User: What surface does this nanobody cover on its target, an HNH nuclease domain-containing protein from Pseudomonadota?

Target: MIEDGRERVAREIAIRRGQAGFRNQLLEAYGCCAMSGCTVASALEAAHIVPYQGPGTNHPSNGLLLRADLHTLFDLGLLSVDSETLQVLVAPDLDGTEYEALRGQPLHVDHASVSPSREALRLHRSFANL

Starting nanobody: QVQLQESGGGLVQPGGSLRLSCAASGSISDSNAVGWYRQAPGKQREPVAISYGVGNLKYAEPVKGRFTISRDNAQNKVYLQMNSLKPEDTAVYYCWLYDVEEDELSWGQGTQVTVSS

Predicted complex (target, then binder):
């Protein structure tokens, strides 16, 4: 059976709209980088706390709006968040860098219309080993 | 809420192998994170392995290269193959499942693994 090219394109559009929708939700909800407070939207990315595994993982509570470099470090497990205090955890590997200043800083969530999932943060932290 | 039941634990000599199984009462999908934690006497629970989905696996450093997590979503099962077992692997092993959409974490009751010479 030859797949209809219109069905393939429709699937690709739905995937892109879901990802764009997630970023738009986080931009609207957070307004700034959750760790640094940066408000420059073009520098900000939607980070999944539990990695993307389909549309269900695009729930706003499974997201943080992060500056691009911090998103990378978060995905690598060099940055994490304490699920009880919502303070930034920083790996010793980053000692002596500008990122060290984030250690212990509270997330910028007081103005956000969503809160990150405590369970998702706990899982992220456990494998970051922080 | 999903119910989880572990099996396959037991007593094994150093260098031996065990395969743990975890049966879930409900469906496991690719959007569920599943994994294993362990707890040795007098210590806090520590992560062992996590499966976020097909091909997205993470392991704690002490078990890398020796343990393999896998899942069978069609049978609602999660597995932990443990090879080259050491005395320090002695612990109660817990299966867990996290449902992102419901923000719910489920734990099993645990299965004892004892590695002793």
């Amino acid at each position: 059976m030859i797949e209809d090219g219109r069905e393939r394109v429709a699937r690709e559009i739905a995937i892109r709209r879901g990802q764009a929708g997630f970023r738009n939700q986080l931009l609207e909800a957070y307004g700034c980088c959750a760790m640094s407070g940066c408000t420059v939207a073009s520098a900000l990315e939607a980070a999944h706390i539990v990695p993307y595994q389909g549309p269900g993982t695009n729930h706003p509570s499974n997201g943080l709006l992060l500056r691009a470099d911090l998103h990378t470090l978060f995905d690598l497990g060099l940055l994490s968040v304490d699920s009880e205090t919502l303070q930034v955890l920083v790996a010793p590997d980053l000692d002596g860098t500008e990122y060290e200043a984030l250690r212990g800083q509270p997330l910028h969530v007081d103005h956000a219309s969503v809160s990150p999932s405590r369970e998702a943060l706990r899982l992220h932290r456990s494998f970051a080993n922080l | 809420q999903v119910q989880l039941q572990e099996s396959g634990g037991g007593l094994v000599q150093p260098g031996g192998s065990l395969r743990l199984s975890c049966a879930a009462s409900g469906s496991i999908s690719d959007s569920n994170a599943v994994g294993w934690y362990r707890q040795a006497p007098g210590k806090q629970r520590e992560p062992v392995a996590i499966s976020y989905g097909v091909g997205n696996l993470k392991y704690a450093e002490p078990v890398k290269g020796r343990f393999t997590i896998s899942r069978d979503n069609a049978q609602n099962k999660v597995y932990l193959q443990m090879n080259s077992l050491k005395p320090e692997d002695t612990a109660v092993y817990y299966c867990w499942l996290y449902d992102v959409e419901e923000d719910e974490l489920s734990w099993g009751q645990g299965t004892q693994v004892t590695v002793s010479s």

Reply: It covers target loops and a short helical stretch between Val50 and Asn62, along with Ser117 and a helix face bearing Glu119, Ala120, Leu123, Ser126 and Phe127. Numbering is sequential along each chain, with no antibody scheme. All structures and binding effects here are predictions, and experiments might show otherwise.

User: What does L57T do in the binder?

Reply: The mutant ranks higher and becomes the baseline. Neither leucine nor threonine at this CDR2 position keeps a steady hold on the target, so contacts do not explain the gain.

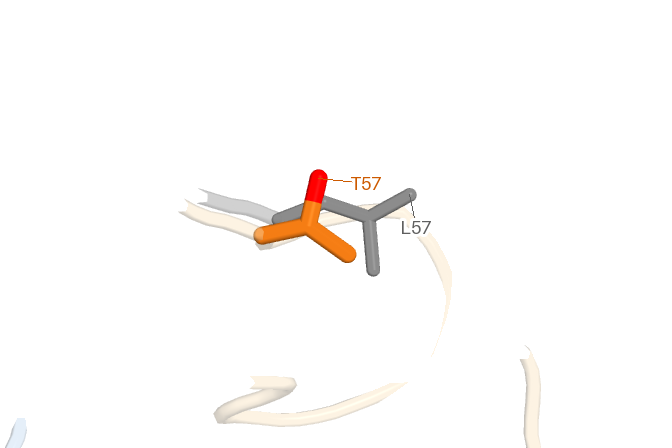
L57T, with the old side chain gray and the new one orange; target residues, otherwise blue, are too distant to be drawn. These views use one predicted model apiece and draw its polar contacts as dashes; the text follows the consensus of the predictions, so the two can differ.

User: And S31N with Y98E?

Reply: Predicted affinity decreases sharply, and the pose changes. In CDR1, Asn31 loses serine's contact with target Gly56. In CDR3, Tyr98 lies against target Val50, Glu119, Ala120 and Leu123 and hydrogen-bonds to Ser117, whereas Glu98 ends up near target Asp75. Lost ring contacts and repulsion between negative charges are plausible costs, though the edits are not separated.

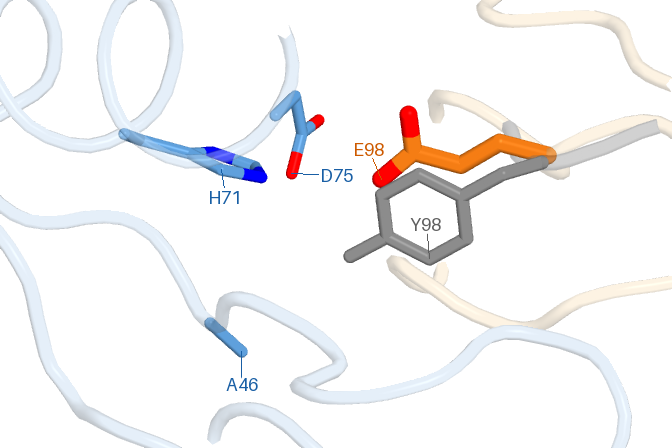
Y98E with target Ala46, His71 and Asp75, the old binder overlaid on the new pose.

User: How about D30N?

Reply: It ranks about the same, so the baseline stays. Both side chains only graze target Gln53, suggesting that this CDR1 charge matters little.

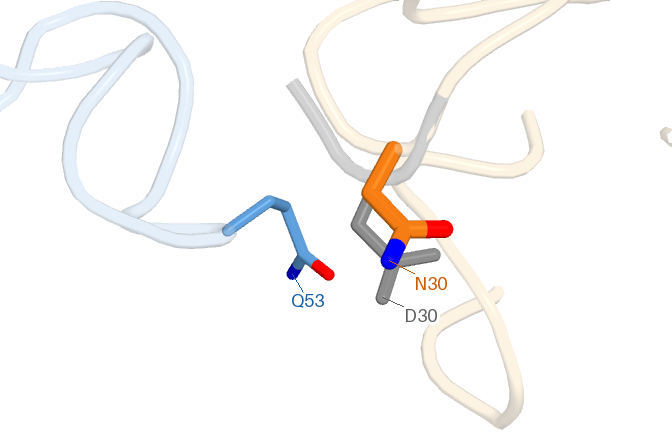
D30N beside target Gln53.

User: What about G53R together with V100A?

Reply: This mutant ranks far lower. In the baseline, Gly53 in CDR2 brushes target Gln53, while Val100 in CDR3 sits against target Val50, Thr57 and Asn62. Arginine adds bulk and alanine removes nonpolar surface, but the mutant cannot be placed reliably, so the cause is uncertain.

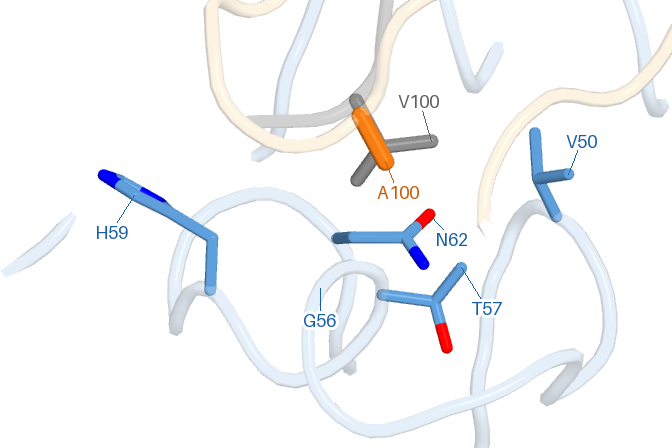
V100A with target Val50, Thr57 and Asn62.

User: What happens with Y52M?

Reply: It is predicted to bind much more weakly. Tyr52 in CDR2 covers target Val50, Pro51 and Gln53. Methionine keeps the latter two and makes a backbone hydrogen bond to Gln53, but loses Val50. A broad, rigid ring probably fits this loop better than a flexible chain.

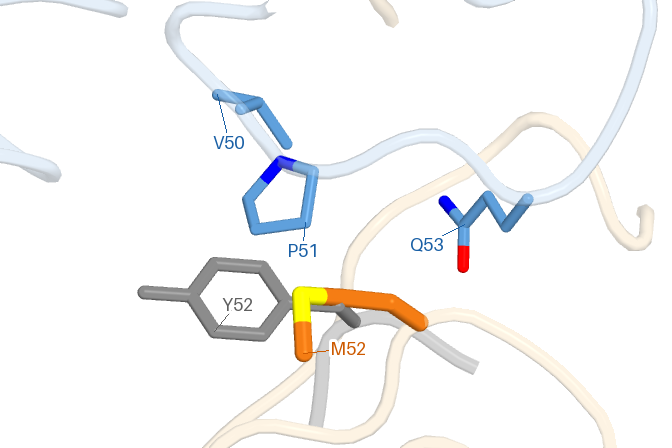
Y52M with target Val50, Pro51 and Gln53.

User: And V54Y?

Reply: Predicted affinity decreases. Val54 in CDR2 only skims target Gln53, while tyrosine rests against both Gln53 and Gly54 of the target. The added contact does not explain the decline, and shows that touching more need not help.

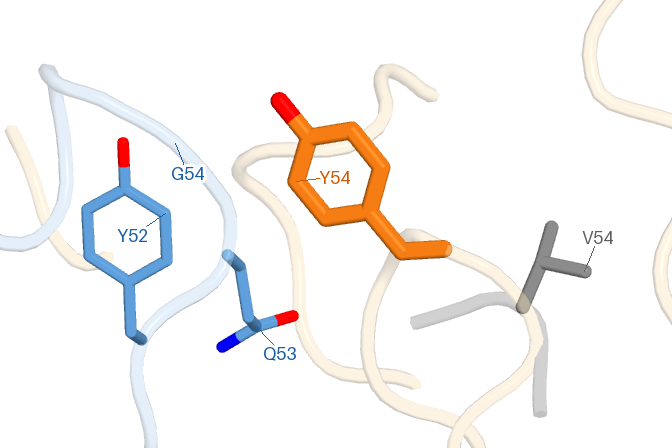
V54Y with target Tyr52, Gln53 and Gly54.

User: How does Y98L fare?

Reply: It ranks far lower. Leucine keeps target Ala120 and Leu123 but loses Val50, Glu119 and the Ser117 hydrogen bond. Binder Val100 also loses target Val50 and Thr57, and binder Glu101 loses target Gly56, although binder Tyr37 and Tyr52 gain contacts. Leucine seems too short to bridge the target's loop and helix.

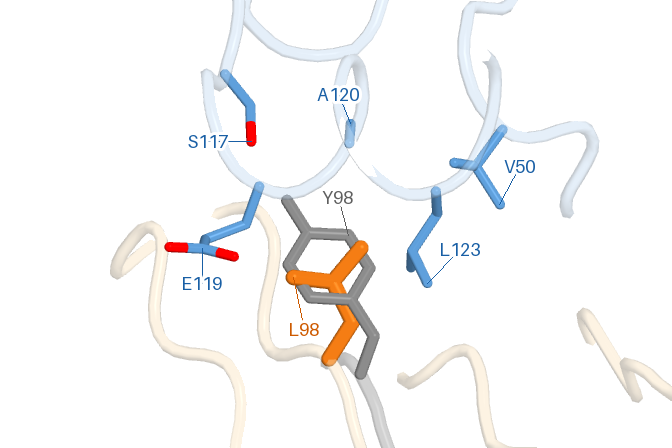
Y98L with target Val50, Ser117, Glu119, Ala120 and Leu123.

User: What does D103Q do?

Reply: Predicted affinity decreases steeply. Asp103 in CDR3 hydrogen-bonds to target Ser117, and the glutamine mutant has no trustworthy pose. The short, charged side chain may suit that bond better than a longer, neutral one.

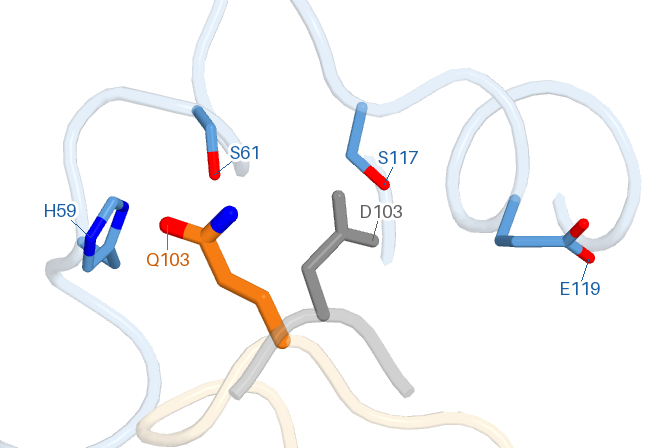
D103Q with target His59, Ser61, Ser117 and Glu119.

User: And S31T plus Y98I?

Reply: The pair ranks far lower. Its placement is too uncertain to show what replaces Ser31 against target Gly56, or Tyr98 across the target's loop and helix. Losing the ring would fit the earlier mutants at position 98, but S31T may contribute.

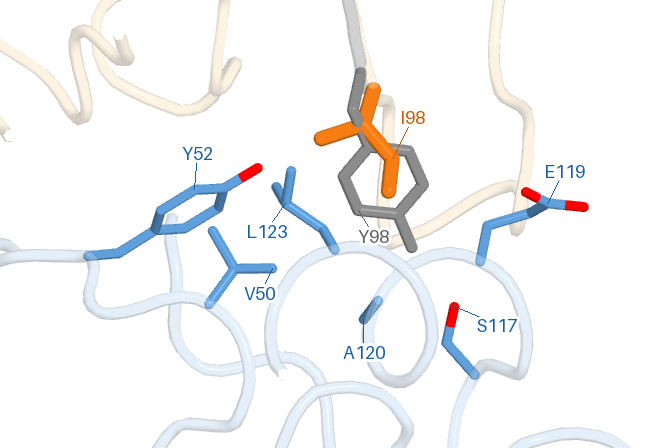
Y98I with target Val50, Ser117, Glu119, Ala120 and Leu123.

User: What about L105M?

Reply: This mutant is predicted to bind more tightly, so L105M joins L57T in the baseline. Both residues at this CDR3 position lean on target Glu119. Unbranched methionine may settle there more easily, but the unchanged contact leaves the reason open.

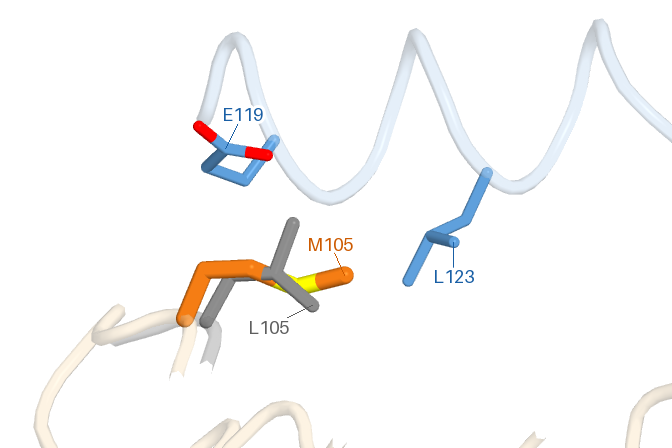
L105M with target Glu119 and Leu123.

User: How do Y98F and M105I do together?

Reply: They rank lower than the baseline. Phe98 retains the ring's contacts but lacks the hydroxyl that bonds to target Ser117, and Ile105 still meets target Glu119. Either the missing bond or isoleucine's branching could be responsible.

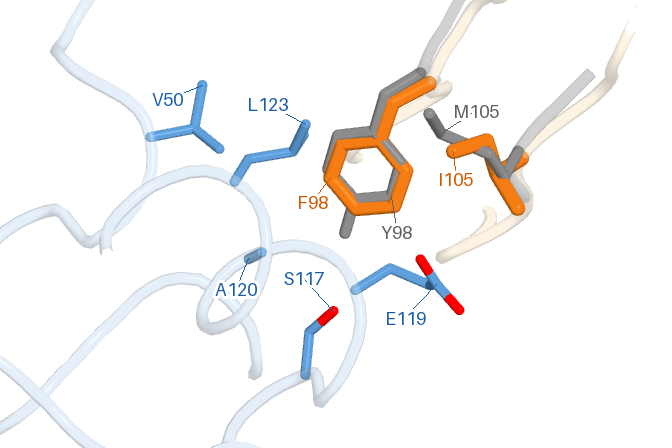
Y98F and M105I with target Val50, Ser117, Glu119, Ala120 and Leu123.

User: And G53R alone?

Reply: Predicted affinity decreases. Arginine, like glycine, hardly reaches target Gln53, so contacts offer no explanation; the binder's loop may need glycine's backbone freedom. The larger drop with V100A included suggests that alanine also hurts, though the baselines differ.

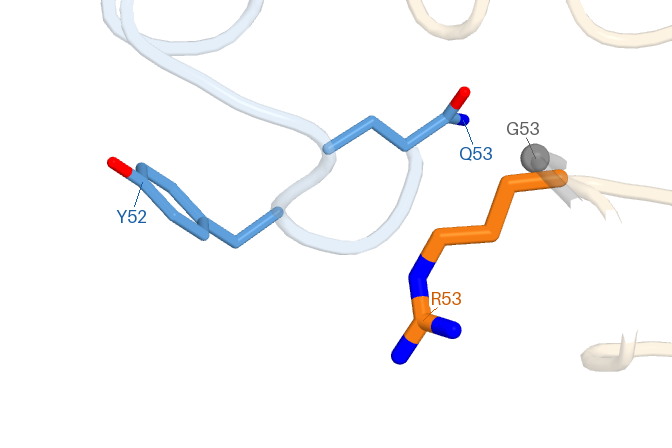
G53R with target Tyr52 and Gln53.

User: What happens with K58L?

Reply: The mutant is predicted to bind far more weakly. Lysine and leucine at this CDR2 position both lie against target Phe127, so that contact does not account for it. Lysine's positive charge may matter, perhaps through nearby target Asp75, though no salt bridge is predicted.

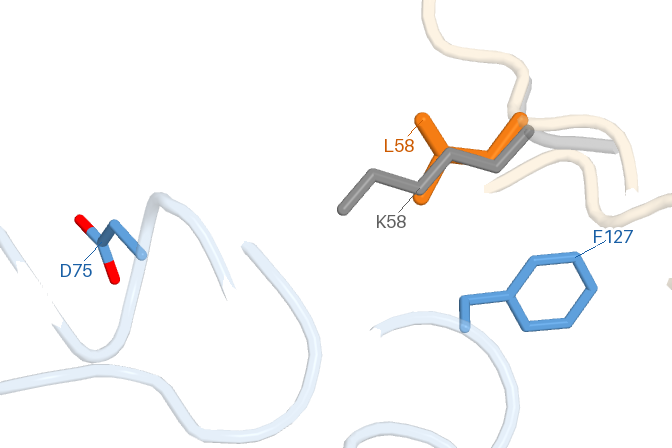
K58L with target Asp75 and Phe127.

User: And Y98F by itself?

Reply: Predicted affinity is essentially unchanged, and the baseline keeps tyrosine. Phenylalanine holds target Val50, Glu119, Ala120 and Leu123 without the Ser117 hydrogen bond, while binder Asp103 gains packing against that serine. The ring therefore seems more important than the hydroxyl, and M105I is the likely liability in the earlier pair.

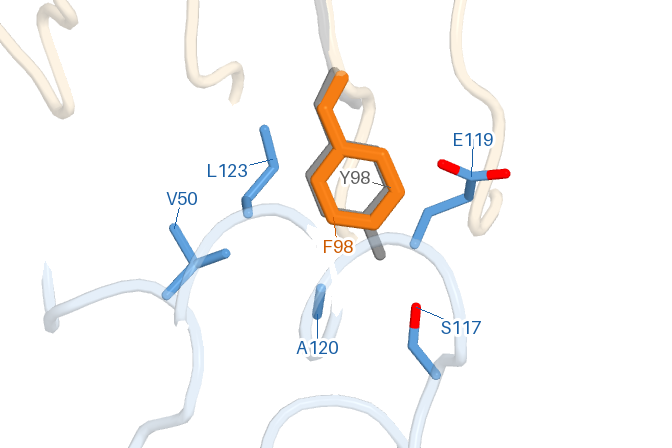
Y98F with target Val50, Ser117, Glu119, Ala120 and Leu123.

User: What about N56G with W96I?

Reply: The mutant ranks higher, and both edits enter the baseline. Asn56 in CDR2 grazes target Pro51 and Gln53, and Trp96 in CDR3 rests on target Leu123; neither replacement makes a lasting contact. Instead, binder Tyr37 reaches Leu123, and binder Asp30 and Asn32 gain backbone hydrogen bonds to Gln53. Smaller residues may let the binder settle differently, but neither edit can be credited alone.

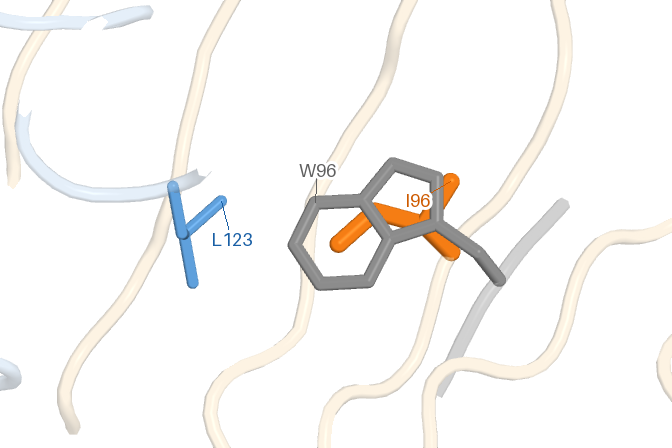
W96I beside target Leu123.

User: How does V100T fare?

Reply: It is predicted to bind more weakly, so valine stays. Threonine keeps target Thr57 and Asn62 but loses Val50, while binder Arg71 gains a hydrogen bond to target Gln53. Swapping a methyl for a hydroxyl preserves the shape, so the site probably prefers a nonpolar group.

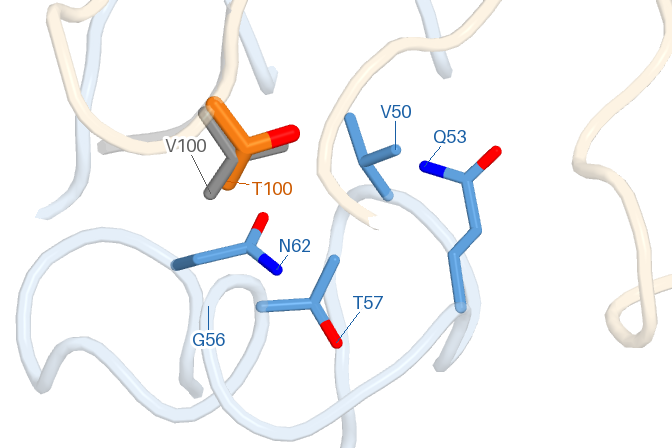
V100T with target Val50, Gln53, Thr57 and Asn62.

User: Which design is best overall?

Reply: The one carrying N56G, L57T, W96I and L105M, which ranks far higher than the start and has a confidently predicted interface.

Final nanobody: QVQLQESGGGLVQPGGSLRLSCAASGSISDSNAVGWYRQAPGKQREPVAISYGVGGTKYAEPVKGRFTISRDNAQNKVYLQMNSLKPEDTAVYYCILYDVEEDEMSWGQGTQVTVSS

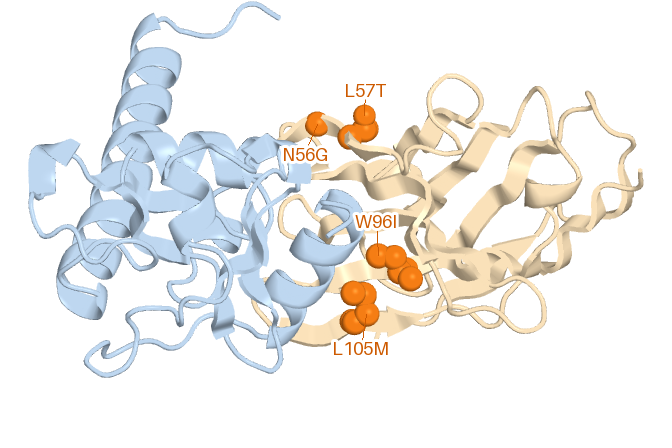
The whole final complex, with the target pale blue, the binder pale orange and side chains that differ from the start as orange spheres.

User: What does this target want from a binder?

Reply: The predictions favor an aromatic ring at binder position 98, spanning target Val50 and the helix around Leu123, and tyrosine at 52 over target Val50, Pro51 and Gln53. They also favor nonpolar Val100 against target Val50, Asp103 bonded to target Ser117, and Lys58 beside target Phe127. Binder Tyr37, Pro47 and Ile50 cover the helix too, though no edit tests them.

Around that core, the preferences are Gly53, Thr57, Met105 and the pairing of Gly56 with Ile96, often for reasons that direct contacts do not reveal. The edits to avoid are those that remove the ring at 52 or 98, put arginine at 53 or tyrosine at 54, or make 100 polar, along with the charge-removing K58L and D103Q and probably isoleucine at 105.